# Mutating an antibody against ribosomal protein uL29

The target is large ribosomal subunit protein uL29 from a Bacteroidota bacterium: MKAEELRAYTMHELHQLLHQKRKELAELRYKNAQSPLSQAPSAIPALKKTIARILTVLNEKRHERS

The starting binder is an antibody Fv: VH: EVQLVESGGGLVQPGGSLRLSCAASGFTVSAHFMHWVRQAPGKGLEWVGLILSLFDFTIYDPKFQDRATISADNSKNTAYLQMNSLRAEDTAVYYCARIGSPKHEYWGQGTLVTVSS VL: DIQMTQSPSSLSASVGDRVTITCRASRDINGYLNWYQQKPGKAPKVLIYYADSLAEGVPSRFSGSGSGTDYTLTISSLQPEDFATYYCLQLSPTSITFGQGTKVEIK

Predicted complex (target, then binder):
């Protein structure tokens, strides 16, 4: 997911997406703690990167408002 | 020009199902939050749910969670609402909408569903 | 779940009056609230985004304010074309809910 694609969303849409991605991350971390053979090792870094990009774009939009 | 056109309304018997379509032009449905909203005759607006199909992301109002499914077909640039176990209180005009920024909010004209024996 | 309480349910006012409509959320919604106008037989039209941002093409007599749980739509000088039903829509990250609506009638 590229940051440029995320810039097309509004702040409330980005917050909805952020909430969902954080929920997915929490679920993967729980599953990984119960079973090291899950797919969590490859999915967790990608999901963290997506969350970081959402947060970056949200911060950009906050500066545009202020 | 952006357009949203709902279809699939009509008369349905209690216990039946509806499957509504929201055909979009002027933008790509899969990349945008697409909402379903309904309004019973003489009543207020009621949010049903949304989809962002690019992220496999859906949210439903809890009252519809067990009997509604929102989906999209990217090849047809169309979003769908499926509802089952219909009752008389499901009689409403159903709208699809792209709700977003002040410059980019679009609503269809609605399609009427009547649930009656 | 977030409950939205919109008041009043209806009102009568004269052209030129200042009209105030309120929405209260059951918990903090951080300004994620839109205001809509709907005329009979038509789809809703957005007036205000994010509590206080006027939508494009909407007359400046419309304004929104509020924070936390309490939000207000104000029409500073009611015009004949403002006969409509008004709704708030909360768009928090986990739920989306319309208020019950306020029907505005001219005396």
């Amino acid at each position: 997911m590229k940051a440029e694609e995320l810039r097309a969303y509004t702040m409330h849409e980005l917050h909805q997406l952020l909430h969902q991605k954080r929920k997915e991350l929490a679920e993967l971390r729980y599953k990984n703690a119960q079973s090291p053979l899950s797919q969590a090792p490859s999915a967790i870094p990608a999901l963290k990167k997506t969350i970081a990009r959402i947060l970056t774009v949200l911060n950009e939009k906050r500066h545009e408002r202020s | 020009e952006v357009q949203l056109v709902e279809s699939g309304g009509g008369l349905v018997q209690p216990g039946g199902s509806l499957r509504l379509s929201c055909a979009a032009s002027g933008f790509t449905v899969s990349a945008h939050f697409m909402h379903w909203v309904r309004q019973a005759p003489g009543k207020g607006l009621e949010w049903v749910g949304l989809i962002l199909s690019l992220f496999d992301f859906t949210i439903y109002d809890p009252k519809f969670q067990d009997r509604a499914t929102i989906s999209a077909d990217n090849s047809k640039n169309t979003a769908y609402l499926q509802m089952n176990s219909l009752r008389a209180e499901d009689t409403a005009v159903y709208y699809c909408a792209r709700i977003g920024s002040p410059k980019h909010e679009y609503w269809g004209q609605g399609t009427l569903v009547t649930v009656s024996s | 779940d977030i409950q939205m309480t919109q008041s009043p349910s209806s009102l009568s006012a004269s052209v030129g009056d200042r009209v105030t409509i309120t929405c209260r959320a059951s918990r903090d919604i951080n300004g994620y609230l839109n205001w809509y106008q709907q005329k009979p037989g038509k789809a809703p039209k957005v007036l205000i985004y994010y509590a206080d941002s006027l939508a494009e093409g909407v007359p400046s007599r419309f304004s929104g304010s509020g924070s936390g749980t309490d939000y207000t739509l104000t029409i500073s000088s009611l015009q004949p074309e403002d006969f409509a039903t008004y709704y708030c829509l909360q768009l928090s990250p986990t739920s989306i809910t319309f208020g019950q609506g306020t029907k505005v009638e001219i005396k």

The site lies toward the target's N-terminus, where a loop bearing Tyr9 leads into a helix that presents His12, Gln16, Leu17, His19 and Gln20. The heavy chain sets aromatic and aliphatic side chains against Tyr9 and the adjoining helix face, while the light chain lies along the histidines. All structures and binding outcomes here come from computational prediction, and none from an assay.

Antibody residues carry the prefix H: (heavy) or L: (light) and are numbered sequentially along each chain; target residues have no prefix. Each variant is compared with the template, the best design up to that point.

## H: phenylalanine 33 to histidine, L: serine 53 to tryptophan

With these mutations in CDR-H1 and CDR-L2, predicted affinity decreases. In the template, H:Phe33 rests against Tyr9, Glu13 and Gln16, while L:Ser53 only grazes Arg65. The variant cannot be placed reliably on the target. A more polar ring at H:33 or added bulk at L:53 could be responsible, and neither mutation is kept.

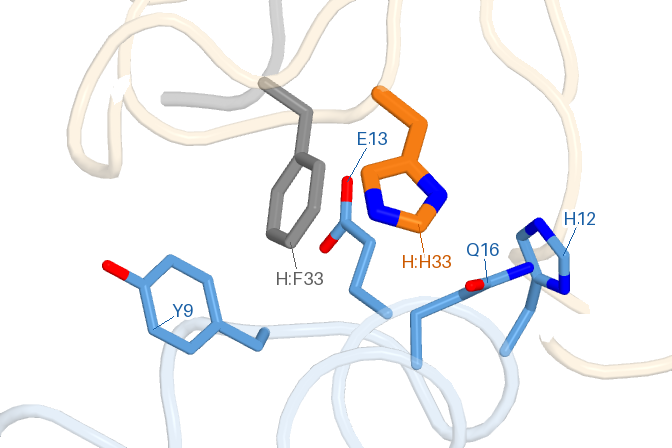
H: phenylalanine 33 to histidine beside Tyr9, His12, Glu13 and Gln16, with the old side chain gray, the new one orange and target residues blue. These views use one predicted model apiece and draw its polar contacts as dashes; the description keeps to bonds found in a majority of the models.

## L: tyrosine 32 to glutamate, L: isoleucine 96 to tyrosine

Removing a tyrosine from CDR-L1 and adding one to CDR-L3 leaves computed binding about level. L:Tyr32 covers Met11, His12 and His15 and hydrogen-bonds to His15; glutamate offers just a hydrogen bond to His12. L:Tyr96 reaches further than isoleucine, lying against Gln16 and hydrogen-bonding to it and to His12. Gain and loss may cancel, and the template stands.

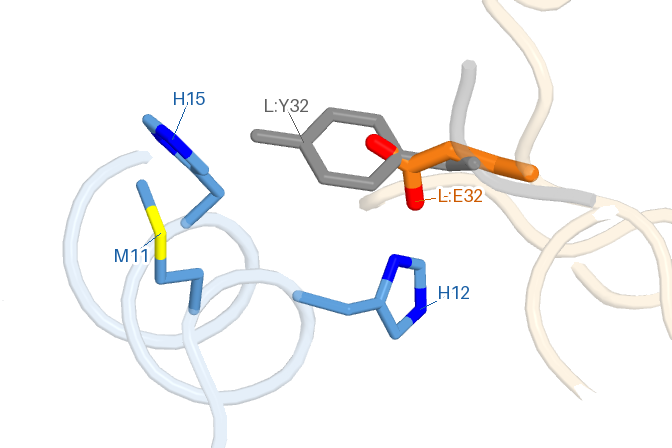
L: tyrosine 32 to glutamate, with Met11, His12 and His15.

## H: leucine 54 to aspartate

An aspartate at this CDR-H2 position makes predicted affinity much lower. The leucine only brushes Met1 and Tyr9, yet without it no dependable complex emerges. Such light contacts hardly explain the effect, although a carboxylate may be unwelcome near a target segment that includes Glu5. Leucine stays.

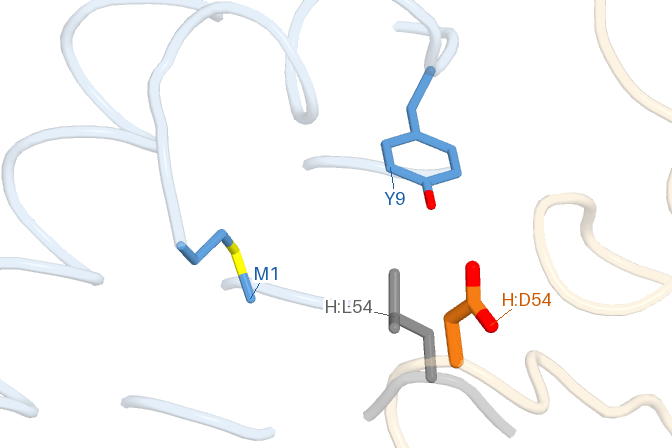
H: leucine 54 to aspartate, with Met1 and Tyr9.

## H: phenylalanine 57 to leucine

When leucine replaces this CDR-H2 phenylalanine, the modelled interface improves. The ring touches both Gln16 and Gln20, whereas leucine retains only Gln20. Its neighbors gain, however: H:Phe55 reaches Leu6 and forms a backbone hydrogen bond with Lys21, and H:Ile59 meets Gln20. The smaller nonpolar side chain seems to let the whole loop settle more closely. This variant becomes the template.

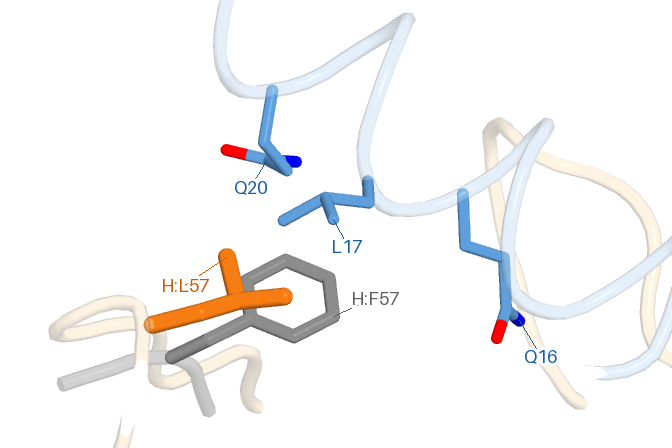
H: phenylalanine 57 to leucine, with Gln16, Leu17 and Gln20.

## H: leucine 52 to asparagine, L: serine 92 to alanine, L: proline 93 to valine

Under these three mutations, computed binding goes down sharply. In the template, H:Leu52 sits against Tyr9, L:Pro93 against His15 and His19, and L:Ser92 just within reach of Gln16. The variant has no trustworthy binding position. Putting an amide into a nonpolar contact and releasing proline's hold on the CDR-L3 backbone are both plausible costs. All three are discarded.

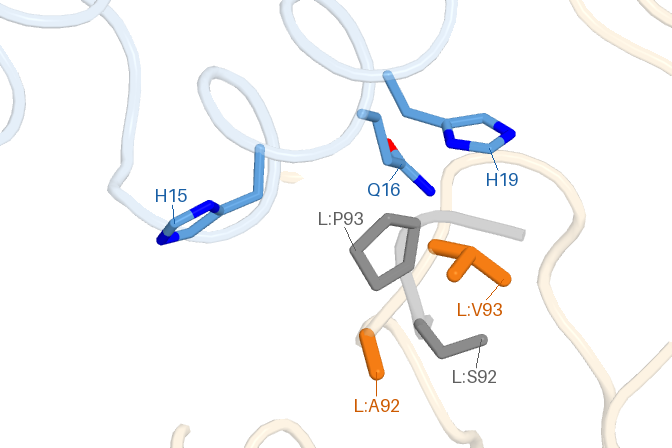
L: proline 93 to valine and L: serine 92 to alanine, overlaid on the template's pose, with His15, Gln16 and His19.

## L: leucine 91 to methionine

Methionine at this CDR-L3 position leaves predicted affinity essentially unchanged. It leans on His12 just as leucine does, which suggests that either nonpolar side chain can cover the imidazole. The template keeps leucine.

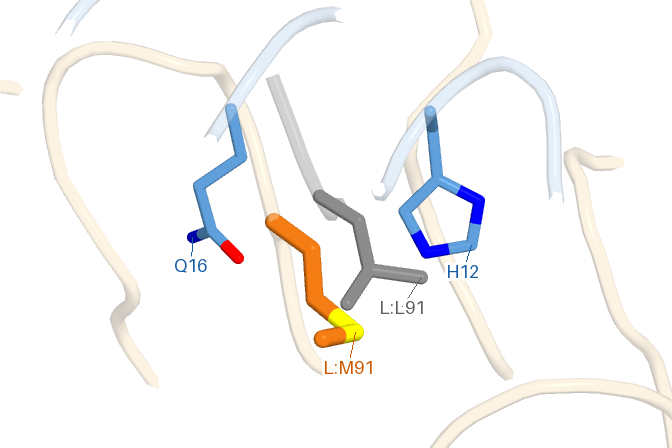
L: leucine 91 to methionine, with His12 and Gln16.

## H: leucine 50 to phenylalanine, L: proline 93 to threonine

With this pair in CDR-H2 and CDR-L3, the modelled interface deteriorates. Phenylalanine at H:50 makes no more than the leucine's glancing contact with Gln16. Threonine at L:93 holds His19 but loses His15, and a new backbone hydrogen bond between L:Leu91 and Gln16 evidently does not compensate. Either mutation may carry the cost, and both are dropped.

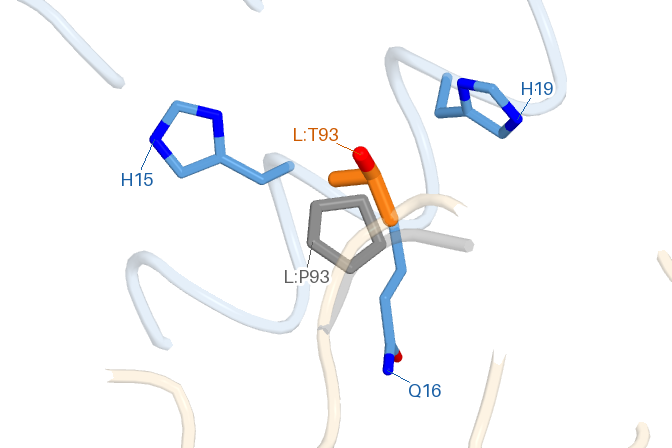
L: proline 93 to threonine, with His15, Gln16 and His19.

## H: alanine 31 to lysine, H: histidine 104 to serine

Predicted affinity, with these mutations in CDR-H1 and CDR-H3, increases. H:Ala31 offers only a backbone hydrogen bond to Tyr9. Lysine preserves it, lays its long side chain against Glu5 and forms a salt bridge there. Neither residue at H:104 touches the target consistently. The charge pair is an attractive explanation, but an indirect effect of the serine cannot be excluded. Both enter the template.

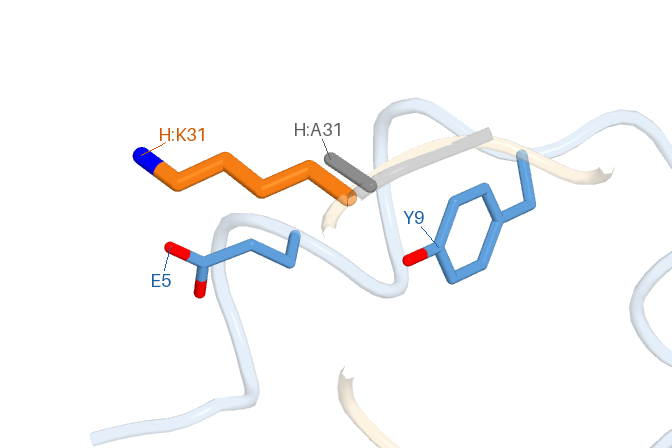
H: alanine 31 to lysine, with Glu5 and Tyr9.

## H: isoleucine 99 to proline

A proline in CDR-H3 makes no appreciable difference to computed binding. Like isoleucine, it only skims Glu13, so the position appears to contribute little directly. Isoleucine remains.

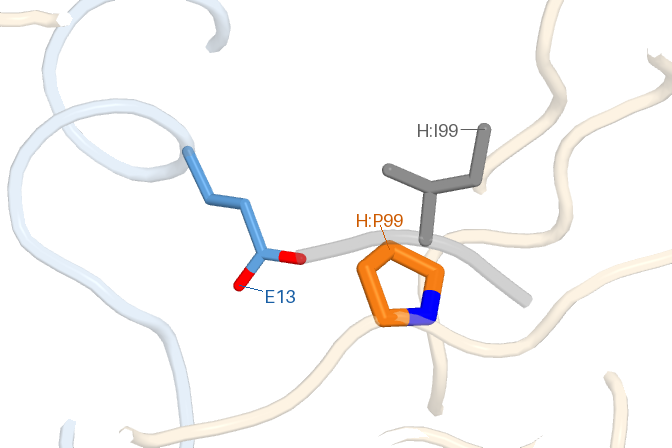
H: isoleucine 99 to proline, with Glu13.

## H: phenylalanine 55 to leucine

With leucine at this CDR-H2 position, predicted affinity is lower. H:Phe55 nestles among Lys2, Leu6, Tyr9, Leu17 and Thr50, and makes the backbone hydrogen bond with Lys21. Leucine reaches only Met1 and Leu17, and the salt bridge from H:Lys31 to Glu5 also disappears. The exchange that helps at H:57 thus costs here, probably because this pocket needs a broad ring to fill it. Phenylalanine is retained.

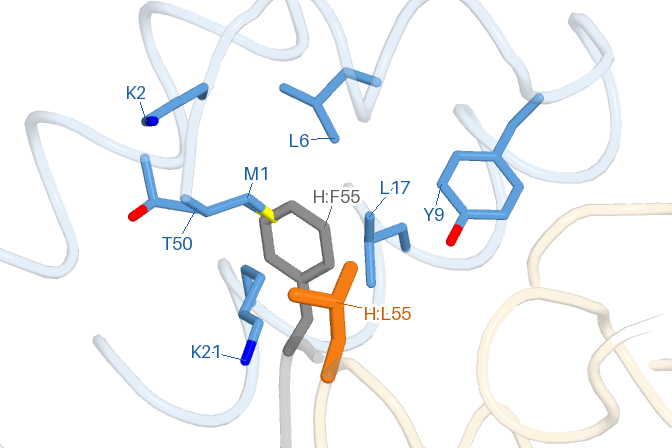
H: phenylalanine 55 to leucine, with Met1, Lys2, Leu6, Tyr9, Leu17, Lys21 and Thr50.

## H: phenylalanine 33 to leucine, H: leucine 54 to isoleucine

These two nonpolar exchanges send computed binding far down. In the template, H:Phe33 contacts Tyr9 and Glu13, and H:Leu54 now lies against Glu5. No convincing arrangement is found for the variant. Hydrophobicity alone is apparently insufficient: the flat ring, the leucine's shape or both may matter. The template is unchanged.

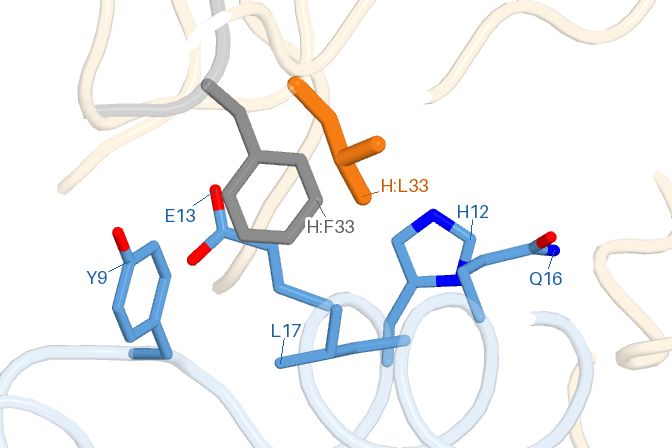
H: phenylalanine 33 to leucine, with Tyr9, His12, Glu13, Gln16 and Leu17.

## H: leucine 57 to tyrosine, H: isoleucine 99 to histidine, L: serine 92 to asparagine

With this trio, the modelled interface deteriorates severely. Tyrosine at H:57 touches Gln16 and Gln20, as the original phenylalanine does, and gives up the leucine's contact with Leu17. H:His99 gains a hydrogen bond to His12, while L:Asn92 loses the serine's faint contact with Gln16. Elsewhere, H:Lys31 loses its salt bridge, H:Leu54 leaves Glu5 and H:Phe55 leaves Lys2. The restored ring may unseat the heavy chain, though its effect is not isolated. None is carried forward.

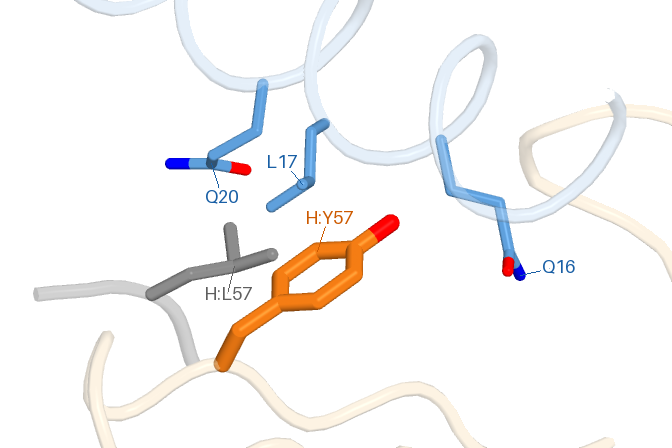
H: leucine 57 to tyrosine, with Gln16, Leu17 and Gln20.

## H: leucine 52 to lysine

Lysine alone at this CDR-H2 position greatly decreases predicted affinity. H:Leu52 now spans Tyr9 and Leu17, and the variant yields no credible complex. Burying a charge against these nonpolar surfaces is probably costly, and the earlier variant with a polar asparagine here fits that reading. The template keeps leucine.

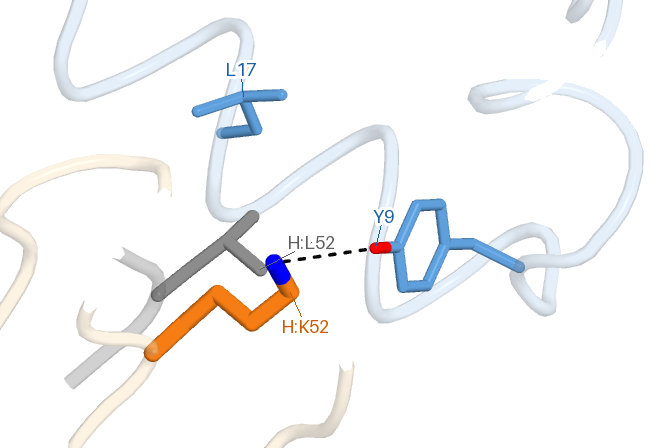
H: leucine 52 to lysine, with Tyr9 and Leu17.

## H: histidine 32 to arginine, L: threonine 94 to aspartate, L: isoleucine 96 to tyrosine

With these mutations in CDR-H1 and CDR-L3, computed binding goes up. L:Thr94 simply rests on His19; aspartate keeps that contact, adds a hydrogen bond and forms a salt bridge with Lys23. L:Tyr96 again hydrogen-bonds to His12 and Gln16, this time with L:Tyr32 intact. L:Pro93 trades its His15 contact for a backbone hydrogen bond with Gln20. H:Arg32 grazes Ala8 and Tyr9, where histidine has no stable contact. Better pairing with the polar helix face is a likely explanation, but no single mutation can be credited. All three join the template.

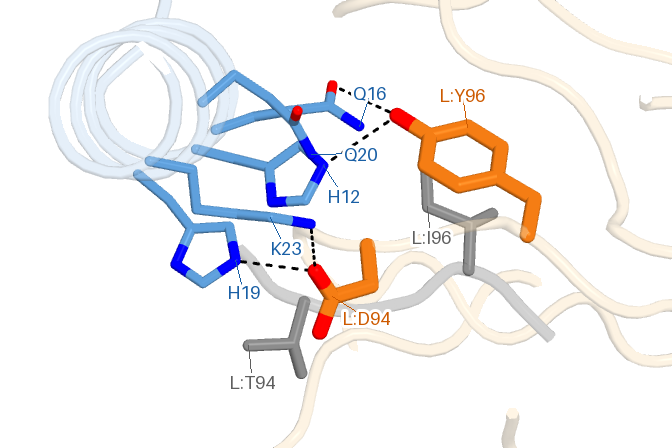
L: threonine 94 to aspartate and L: isoleucine 96 to tyrosine, with His12, Gln16, His19, Gln20 and Lys23.

## H: leucine 57 to glutamate

Glutamate at this CDR-H2 position makes predicted affinity far lower. It leaves Gln20 for Leu17 and Lys21, forming a salt bridge with the lysine but also approaching the like-charged Glu24. H:Leu52 loses Leu17, H:Phe55 loses Lys2, and L:Asp94 loses its bridge to Lys23. Repulsion and disturbed neighbors appear to outweigh the new charge pair. Leucine stays.

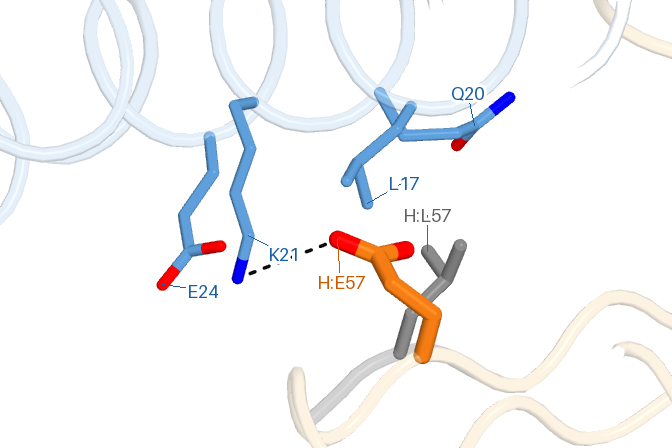
H: leucine 57 to glutamate, with Leu17, Gln20, Lys21 and Glu24.

## H: leucine 52 to tyrosine, H: phenylalanine 55 to proline, H: isoleucine 99 to glycine

Across these heavy-chain mutations, computed binding goes down steeply. The variant cannot be positioned with any certainty. Proline removes the ring that fills the pocket by Leu6 and Tyr9, tyrosine may crowd the space H:Leu52 occupies against Tyr9 and Leu17, and glycine may loosen CDR-H3, which only skims Glu13. Their shares are unknown, and none is kept.

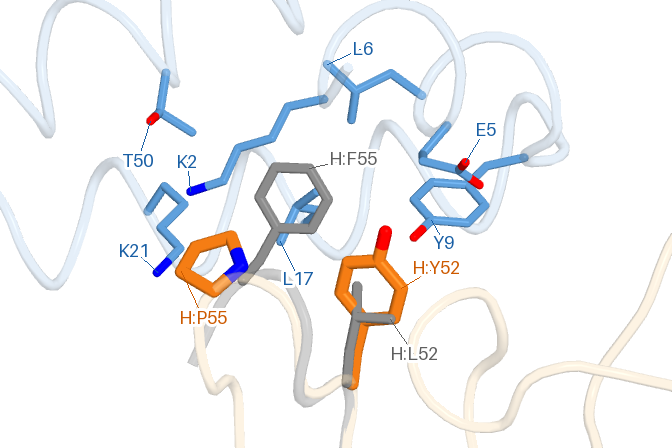
H: phenylalanine 55 to proline and H: leucine 52 to tyrosine, overlaid on the template's pose, with Lys2, Glu5, Leu6, Tyr9, Leu17, Lys21 and Thr50.

## The resulting design

The best design overall is the last template: VH: EVQLVESGGGLVQPGGSLRLSCAASGFTVSKRFMHWVRQAPGKGLEWVGLILSLFDLTIYDPKFQDRATISADNSKNTAYLQMNSLRAEDTAVYYCARIGSPKSEYWGQGTLVTVSS VL: DIQMTQSPSSLSASVGDRVTITCRASRDINGYLNWYQQKPGKAPKVLIYYADSLAEGVPSRFSGSGSGTDYTLTISSLQPEDFATYYCLQLSPDSYTFGQGTKVEIK

It differs from the start by H:Lys31, H:Arg32, H:Leu57, H:Ser104, L:Asp94 and L:Tyr96. Its predicted affinity is much higher, and its interface is modelled with confidence.

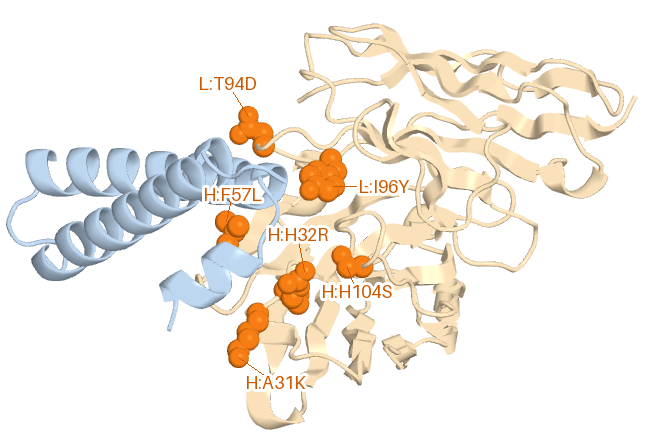
The final complex, with the target pale blue, the binder pale orange and side chains that differ from the start as orange spheres.

## What the target wants

The predictions favor a closely fitted nonpolar cluster around Leu6, Tyr9 and Leu17. Single mutations support phenylalanine at H:55 and leucine at H:52, H:54 and H:57. H:Phe33 also appears worth keeping, though it is changed only in combination.

Around that core, the favored designs match the target's polar groups: lysine at H:31 for Glu5, aspartate at L:94 for His19 and Lys23, and tyrosine at L:96 for His12 and Gln16. Each arrives with other mutations, so its individual worth is inferred. L:Tyr32 and a nonpolar residue at L:91 cover His12, while L:Pro93 rests on His19.

The predictions argue against lysine at H:52, acidic residues at H:54 or H:57, a smaller side chain at H:55 and a ring at H:57. A new salt bridge or hydrogen bond seems to pay only when the surrounding contacts survive.